# A nanobody on the helix and strand of a sensor histidine kinase

A tyrosine sits on a helix of the sensor histidine kinase from Streptococcus uberis, with a lysine and several acidic residues along the same helix and a beta strand nearby. That surface was the target for a ranked series of variants of a 121-residue nanobody. Nothing here was measured: all structures were predicted, and every outcome came from comparing computed interfaces.

The target, possibly a single domain of the kinase: MLYTKLENNFQETPFVALDLNQVTKQVIGDTYEVIEDHAIDLEIVLADKALVMQGNKEQIYRLLENLLLNACYHNEKGSKVSISSKEDKKTIYLWVSGNGKKIRSFKLR

The starting nanobody: EVQLVESGGGLVQPGRSLTLSCAASGFTVSDSIMTWYRQAPGKQRELVAFIYQEEIYYADSVKGRFTISRDNAKNSIYLQMNSLRPEDTALYYCAALPNDLGRVSTKDRYWGQGTQVTVSS

Numbering runs sequentially along each chain rather than by an antibody scheme. The tyrosine is target Y32. At the start, the binder's CDR2 lay along the target helix around K25 and G29, while CDR3 touched Y32 and followed the target strand from D41 onward. A script chose the substitutions, and each variant was built on the running best.

## CDR3 and the surroundings of the tyrosine

The first variant was G102F/R109S. Binder G102 had only grazed target I44, V45 and L46, whereas R109 had a hydrogen bond to target Y32 and a salt bridge to E36. Introduced into the binder, the pair gave a severely compromised predicted affinity and was dropped. The nanobody could no longer be placed with confidence. Serine may have been too short to replace the arginine, or phenylalanine too bulky beside the strand.

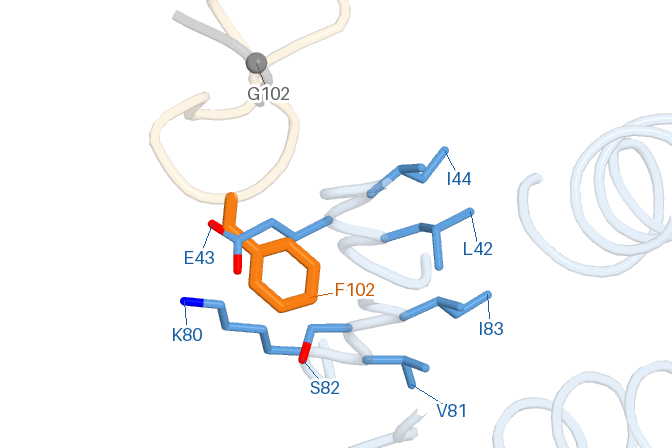
G102F laid onto the earlier pose near target L42, E43 and I44, with the old residue gray, the new one orange and the target blue. In every panel, a dashed line is a polar contact in that particular model; some don't hold up in repeat predictions, and the text doesn't count them.

I33L changed a CDR1 residue that had brushed target I44. Computationally, the binder carrying it bound favorably compared with the start, and it became the running best. Leucine touched target Y32 and I44 only lightly, and binder S105 and T106 each lost a hydrogen bond, so the contacts did not explain the gain.

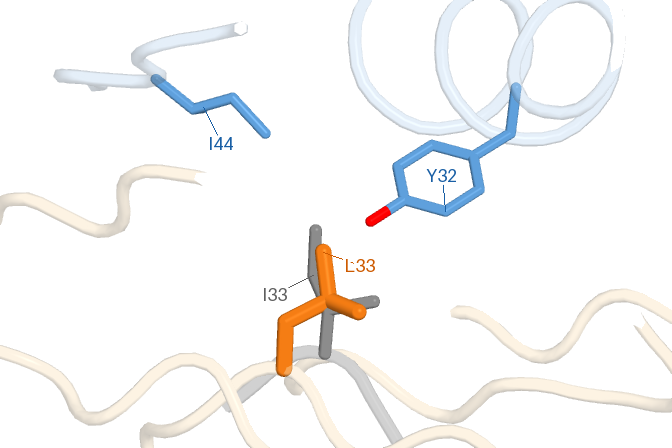
I33L beside target Y32 and I44.

F50N/Y52D replaced two aromatic residues in CDR2: F50 had rested against target G29 and Y32, and Y52 against K25. Were the binder to take on both, the predicted result would be a loss of binding, so neither was kept. D52 formed a salt bridge with target K25, but N50 only grazed that lysine. The pose shifted, and binder Y37 lost its hold on target E36. The new charge pair apparently could not make up for the missing rings.

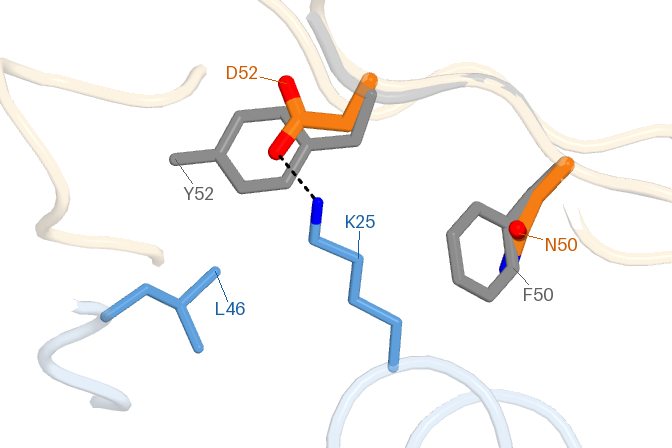
F50N/Y52D near target K25 and L46, with the old binder laid onto the new pose.

## Along the target strand

T106I altered a binder threonine that lay against target L42 and hydrogen-bonded to its backbone through both main chain and side chain. The substitution sharply reduced predicted affinity and was discarded. No reliable pose emerged. Isoleucine is branched like threonine but larger and without a hydroxyl, which suggests that this spot needed a small polar group to satisfy the strand's backbone.

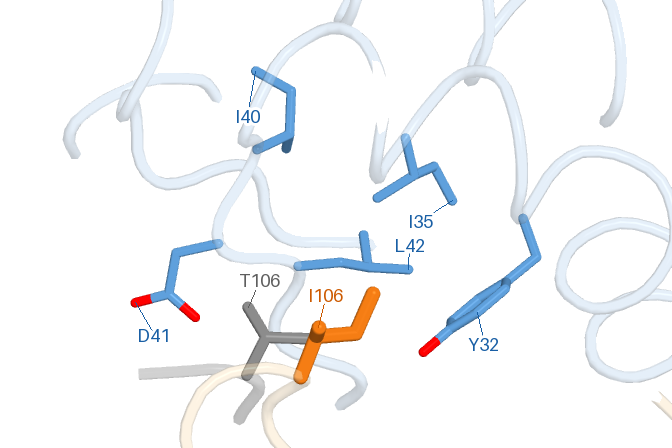
T106I among target Y32, I40, D41 and L42.

In R103Y/K107R, binder R103 had begun the series against target E43 and V45, with a salt bridge to E43, and K107 lay against D41. In the computation, this variant bound far less favorably than the running best and was set aside. Its placement was too uncertain to show contacts. Removing a positive charge beside an acidic strand may have hurt, but the two substitutions could not be judged separately.

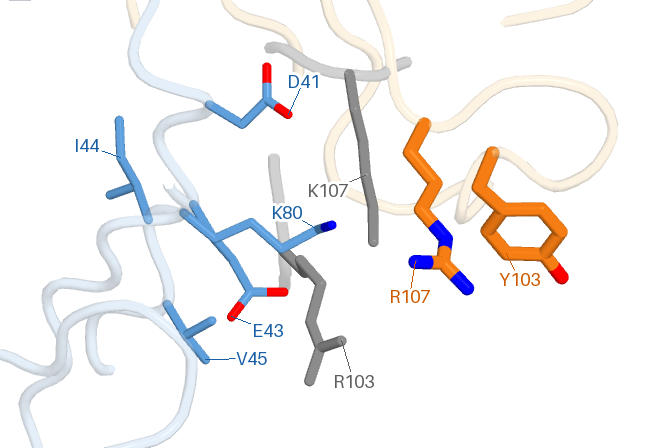
R103Y/K107R laid onto the earlier pose by target D41, E43 and V45.

G102V returned to the binder glycine that skimmed target I44, V45 and L46. The predicted result was an improvement in binding, and G102V joined I33L in the running best. V102 made a backbone-to-backbone hydrogen bond with target L46 and leaned on D48. Valine favors an extended backbone much more than glycine does, so it plausibly lengthened the strand pairing already made by binder V104 and T106.

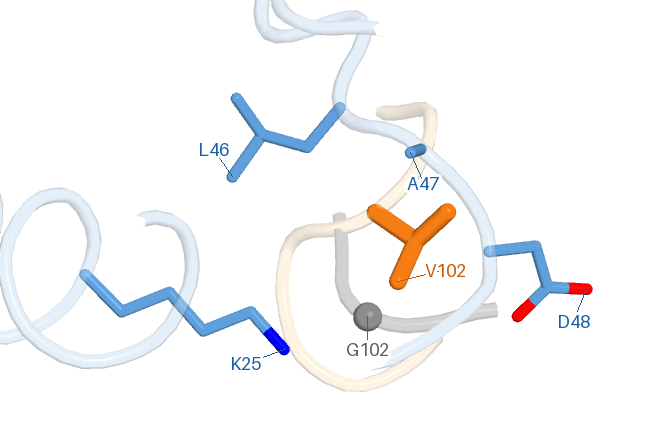
G102V by target L46, A47 and D48, with the old binder laid onto the new pose.

## CDR1 and CDR2 on the helix

T35S/E55R changed binder T35, in faint contact with target Y32, and E55, which sat against target G29 and near the like charge of D30. Together they gave an improved predicted affinity, and both were carried forward. S35 had no steady contact, while R55 formed salt bridges with target D30 and E33. Binder Y37 also gained a hydrogen bond to target Y32. Turning repulsion into attraction was the likelier cause, though this variant alone could not establish it.

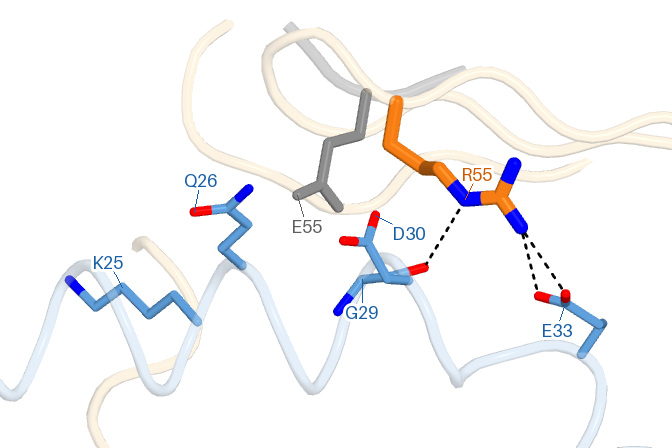
E55R near target G29, D30 and E33.

Y52R replaced the binder tyrosine lying against target K25. Computationally, this binder compared very unfavorably with the running best, which stayed in place. R52 still touched K25, but binder D100 lost the salt bridge and hydrogen bond it had by then formed with that lysine, and binder L101 left target I28. A positive charge beside the lysine may have unsettled the neighboring part of CDR3.

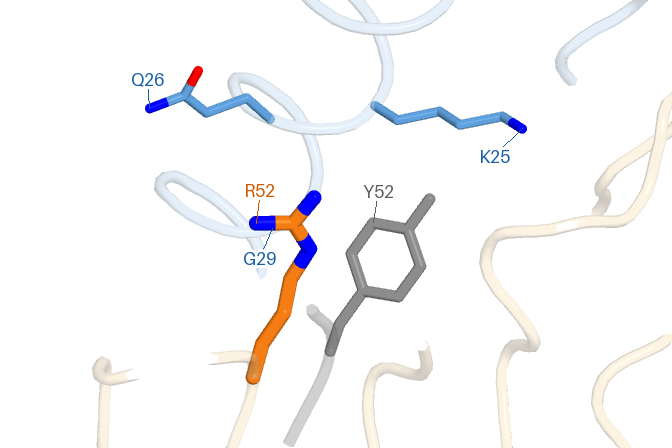
Y52R beside target K25, Q26 and G29.

L33I restored the original residue where binder L33 now rested on target Y32. Were the binder to take it on, essentially no change in binding would be expected, and leucine stayed. Isoleucine contacted Y32 as well. Leucine's earlier advantage thus seemed to depend on the rest of the sequence.

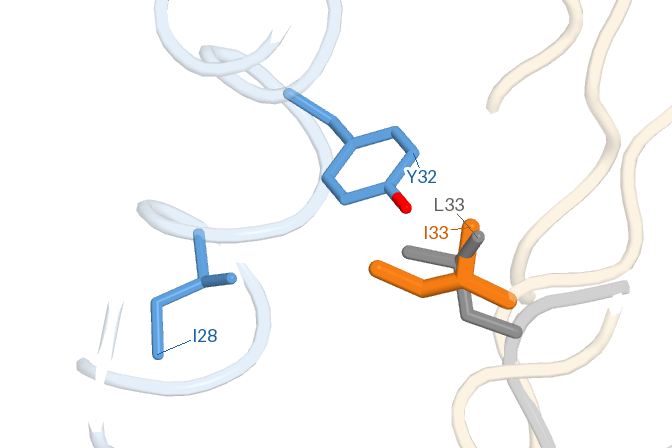
L33I near target I28 and Y32.

## Around the target lysine

N99L changed a CDR3 asparagine with no consistent target contact. Predicted affinity was conserved, and the substitution was not adopted. L99 lay against target K25 and hydrogen-bonded to it through its backbone, while binder D100 lost its own bonds to the lysine. One way of holding K25 appeared to replace another, so the D100 salt bridge was probably not essential.

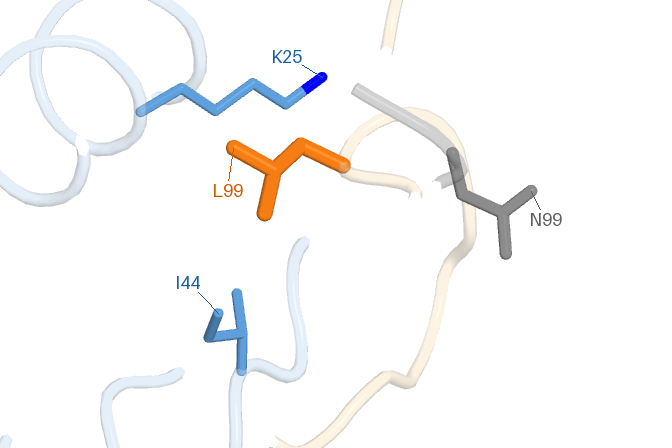
N99L by target K25 and I44, with the old binder laid onto the new pose.

L33T/L101I altered two binder leucines, L33 on target Y32 and L101 against target I28 and I44. The variant was computed to bind far worse than the running best and was dropped. It had no trustworthy pose. Because L101 spanned helix and strand, its exact shape may have mattered, but a polar threonine beside Y32 could also have been responsible.

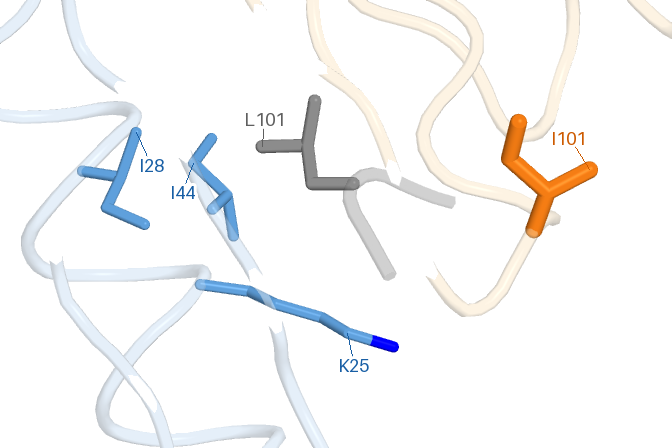
L101I laid onto the earlier pose among target K25, I28 and I44.

Y52L put an aliphatic side chain where the binder's ring had met target K25. The predicted result was a large loss of binding, and tyrosine remained. L52 contacted target I28 instead, and binder D100 again lost its bonds to K25. Since neutral leucine and charged arginine both fared badly, the broad aromatic face along the lysine was probably what counted.

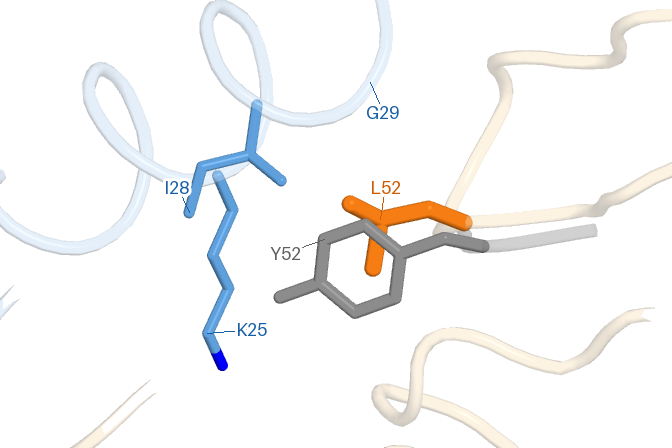
Y52L near target K25, I28 and G29.

## The tyrosine and its acidic neighbors

L97Y enlarged a CDR3 leucine that sat against target Y32. Introduced into the binder, it gave a heavily compromised predicted affinity and was rejected. Y97 kept the contact and even added a hydrogen bond to Y32, but binder V102, S105 and T106 lost contacts with target D48, D41 and I40, respectively. The larger ring may have nudged CDR3 out of its fit along the strand.

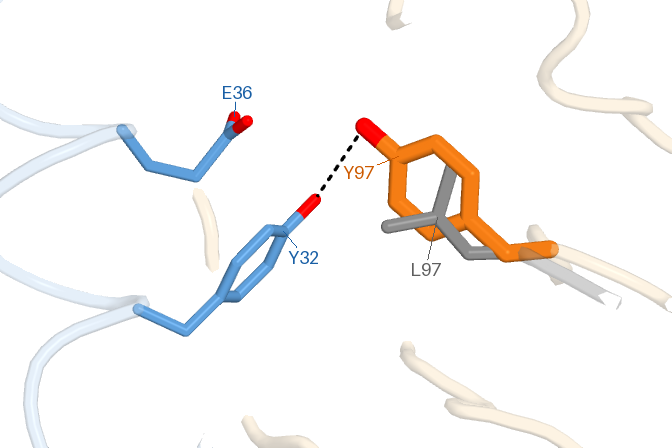
L97Y beside target Y32 and E36.

L97V/R103M shortened the same leucine on target Y32 and replaced binder R103, which by now only brushed target I44 and V45. In the model, this binder bound much less favorably than the running best and was not kept. M103 settled against target E43 and V45, but V97 scarcely reached Y32, and binder D100 and L101 lost contacts with target K25 and I28. Valine may have left a gap, although a cost from losing the arginine could not be excluded.

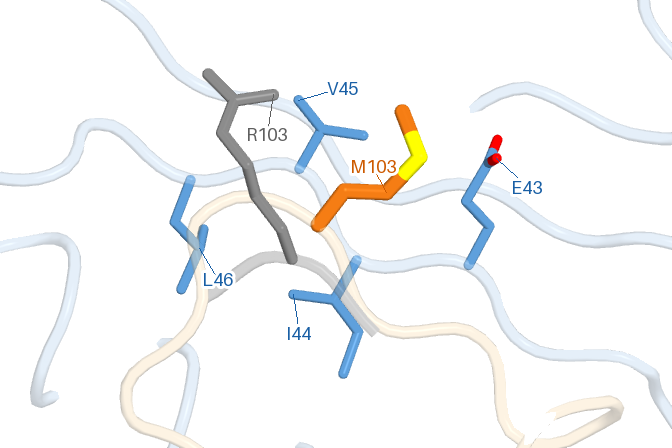
R103M along target E43, I44, V45 and L46.

Y52R/R55L changed both the binder tyrosine on target K25 and the arginine paired with target D30 and E33. Were the binder to take on the pair, a steep loss of binding would be expected, so the running best stood. No dependable pose was found. Y52R had been very damaging alone, and leucine cannot form salt bridges, which probably added to the harm.

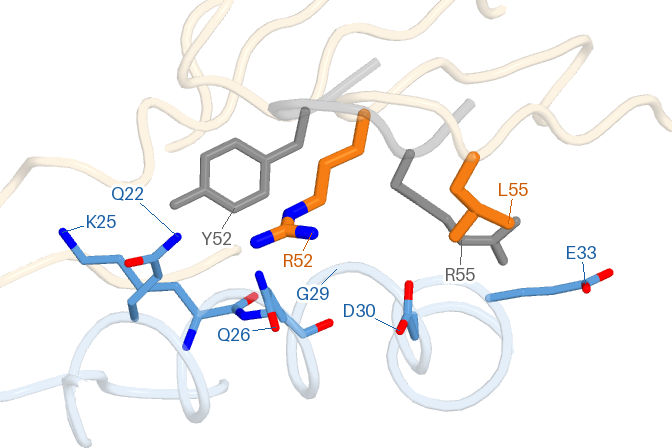
Y52R/R55L near target K25, G29, D30 and E33.

S35T reverted a binder serine that had no lasting contact with the target. Predicted affinity was about the same, and serine was retained. T35 lightly touched target Y32, and binder Y37 lost its hydrogen bond to that residue at no evident cost. Since this variant kept R55 without S35, it pointed to E55R as the source of their earlier joint gain.

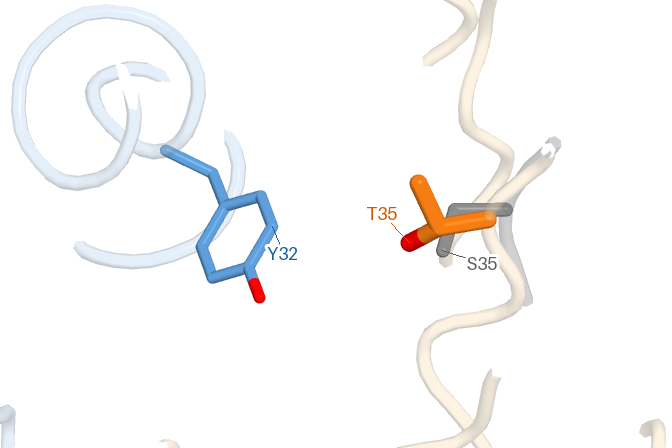
S35T beside target Y32.

L97W/R103F placed aromatic residues at binder L97, which rested on target Y32, and R103, which skimmed target I44 and V45. Computed binding fell far below that of the running best, and the pair was discarded. W97 reached target I28, Y32, L42 and I44, and F103 lay on V45, yet binder L101 lost I28 and D100 lost its bonds to K25. Tryptophan may have crowded its own loop, though its effect was not separated from that of R103F.

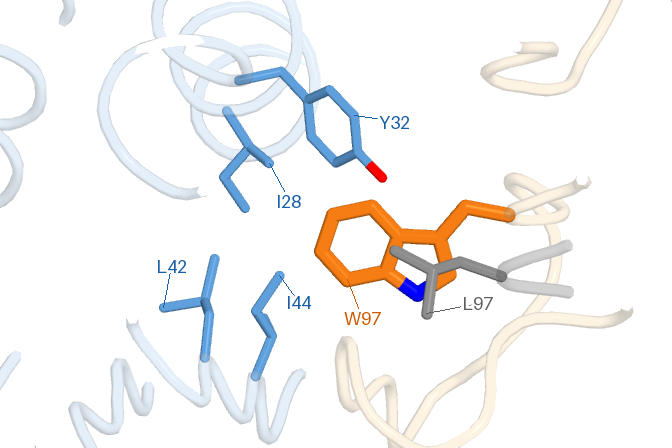
L97W among target I28, Y32, L42 and I44.

Y57F removed the hydroxyl from a CDR2 tyrosine lying against target E33. The predicted result was no real change in binding, and Y57 stayed. F57 made the same contact, suggesting that the ring was sufficient.

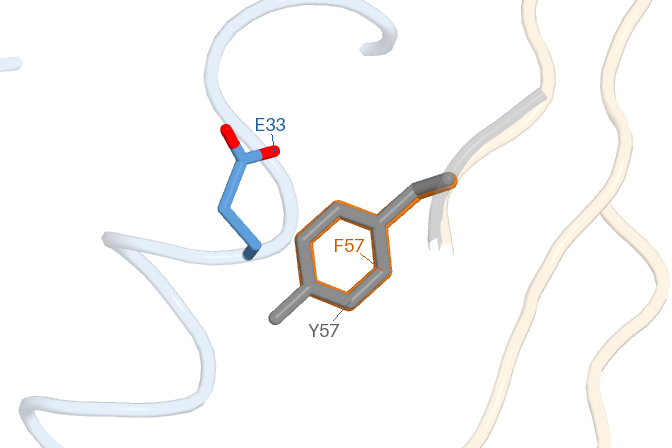
Y57F beside target E33.

## The whole interface

The best design overall was I33L/T35S/E55R/G102V. It was predicted to bind far better than the start, and its interface was modelled with confidence.

Its sequence: EVQLVESGGGLVQPGRSLTLSCAASGFTVSDSLMSWYRQAPGKQRELVAFIYQERIYYADSVKGRFTISRDNAKNSIYLQMNSLRPEDTALYYCAALPNDLVRVSTKDRYWGQGTQVTVSS

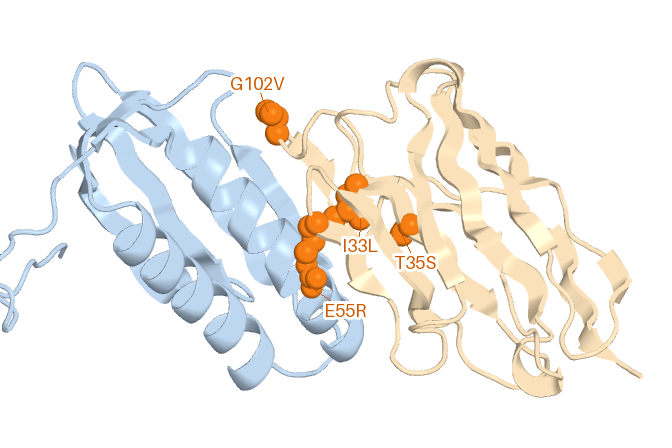
The final complex, with the target pale blue, the binder pale orange and the side chains that differ from the start as orange spheres.

Along the target strand, the predictions favored a CDR3 that paired backbone to backbone, with binder V102, V104 and T106 opposite target L46, I44 and L42. Valine did better than glycine at 102, and threonine did far better than isoleucine at 106. Binder L101 linked target I28 and I44. Every variant that changed binder L101, R103, K107 or R109 fared badly, but each carried two substitutions, so the individual importance of those residues remained uncertain.

On the helix, the predictions favored tyrosine at binder position 52 against target K25, and arginine rather than glutamate at 55, facing target D30 and E33. Target Y32 was surrounded by the binder's hydrophobic L33, L47, F50 and L97, while Y37 and R109 made polar contacts with it and with target E36. A medium-sized leucine suited position 97 best among the residues tried. The binder tolerated conservative changes at 33, 35 and 57, and leucine at 99.

The predictions argued against an acidic residue facing the helix's acidic patch, against giving up the ring at 52 or the small hydroxyl-bearing side chain at 106, and against bulky aromatics at 97, whose added contacts came with losses elsewhere in CDR3.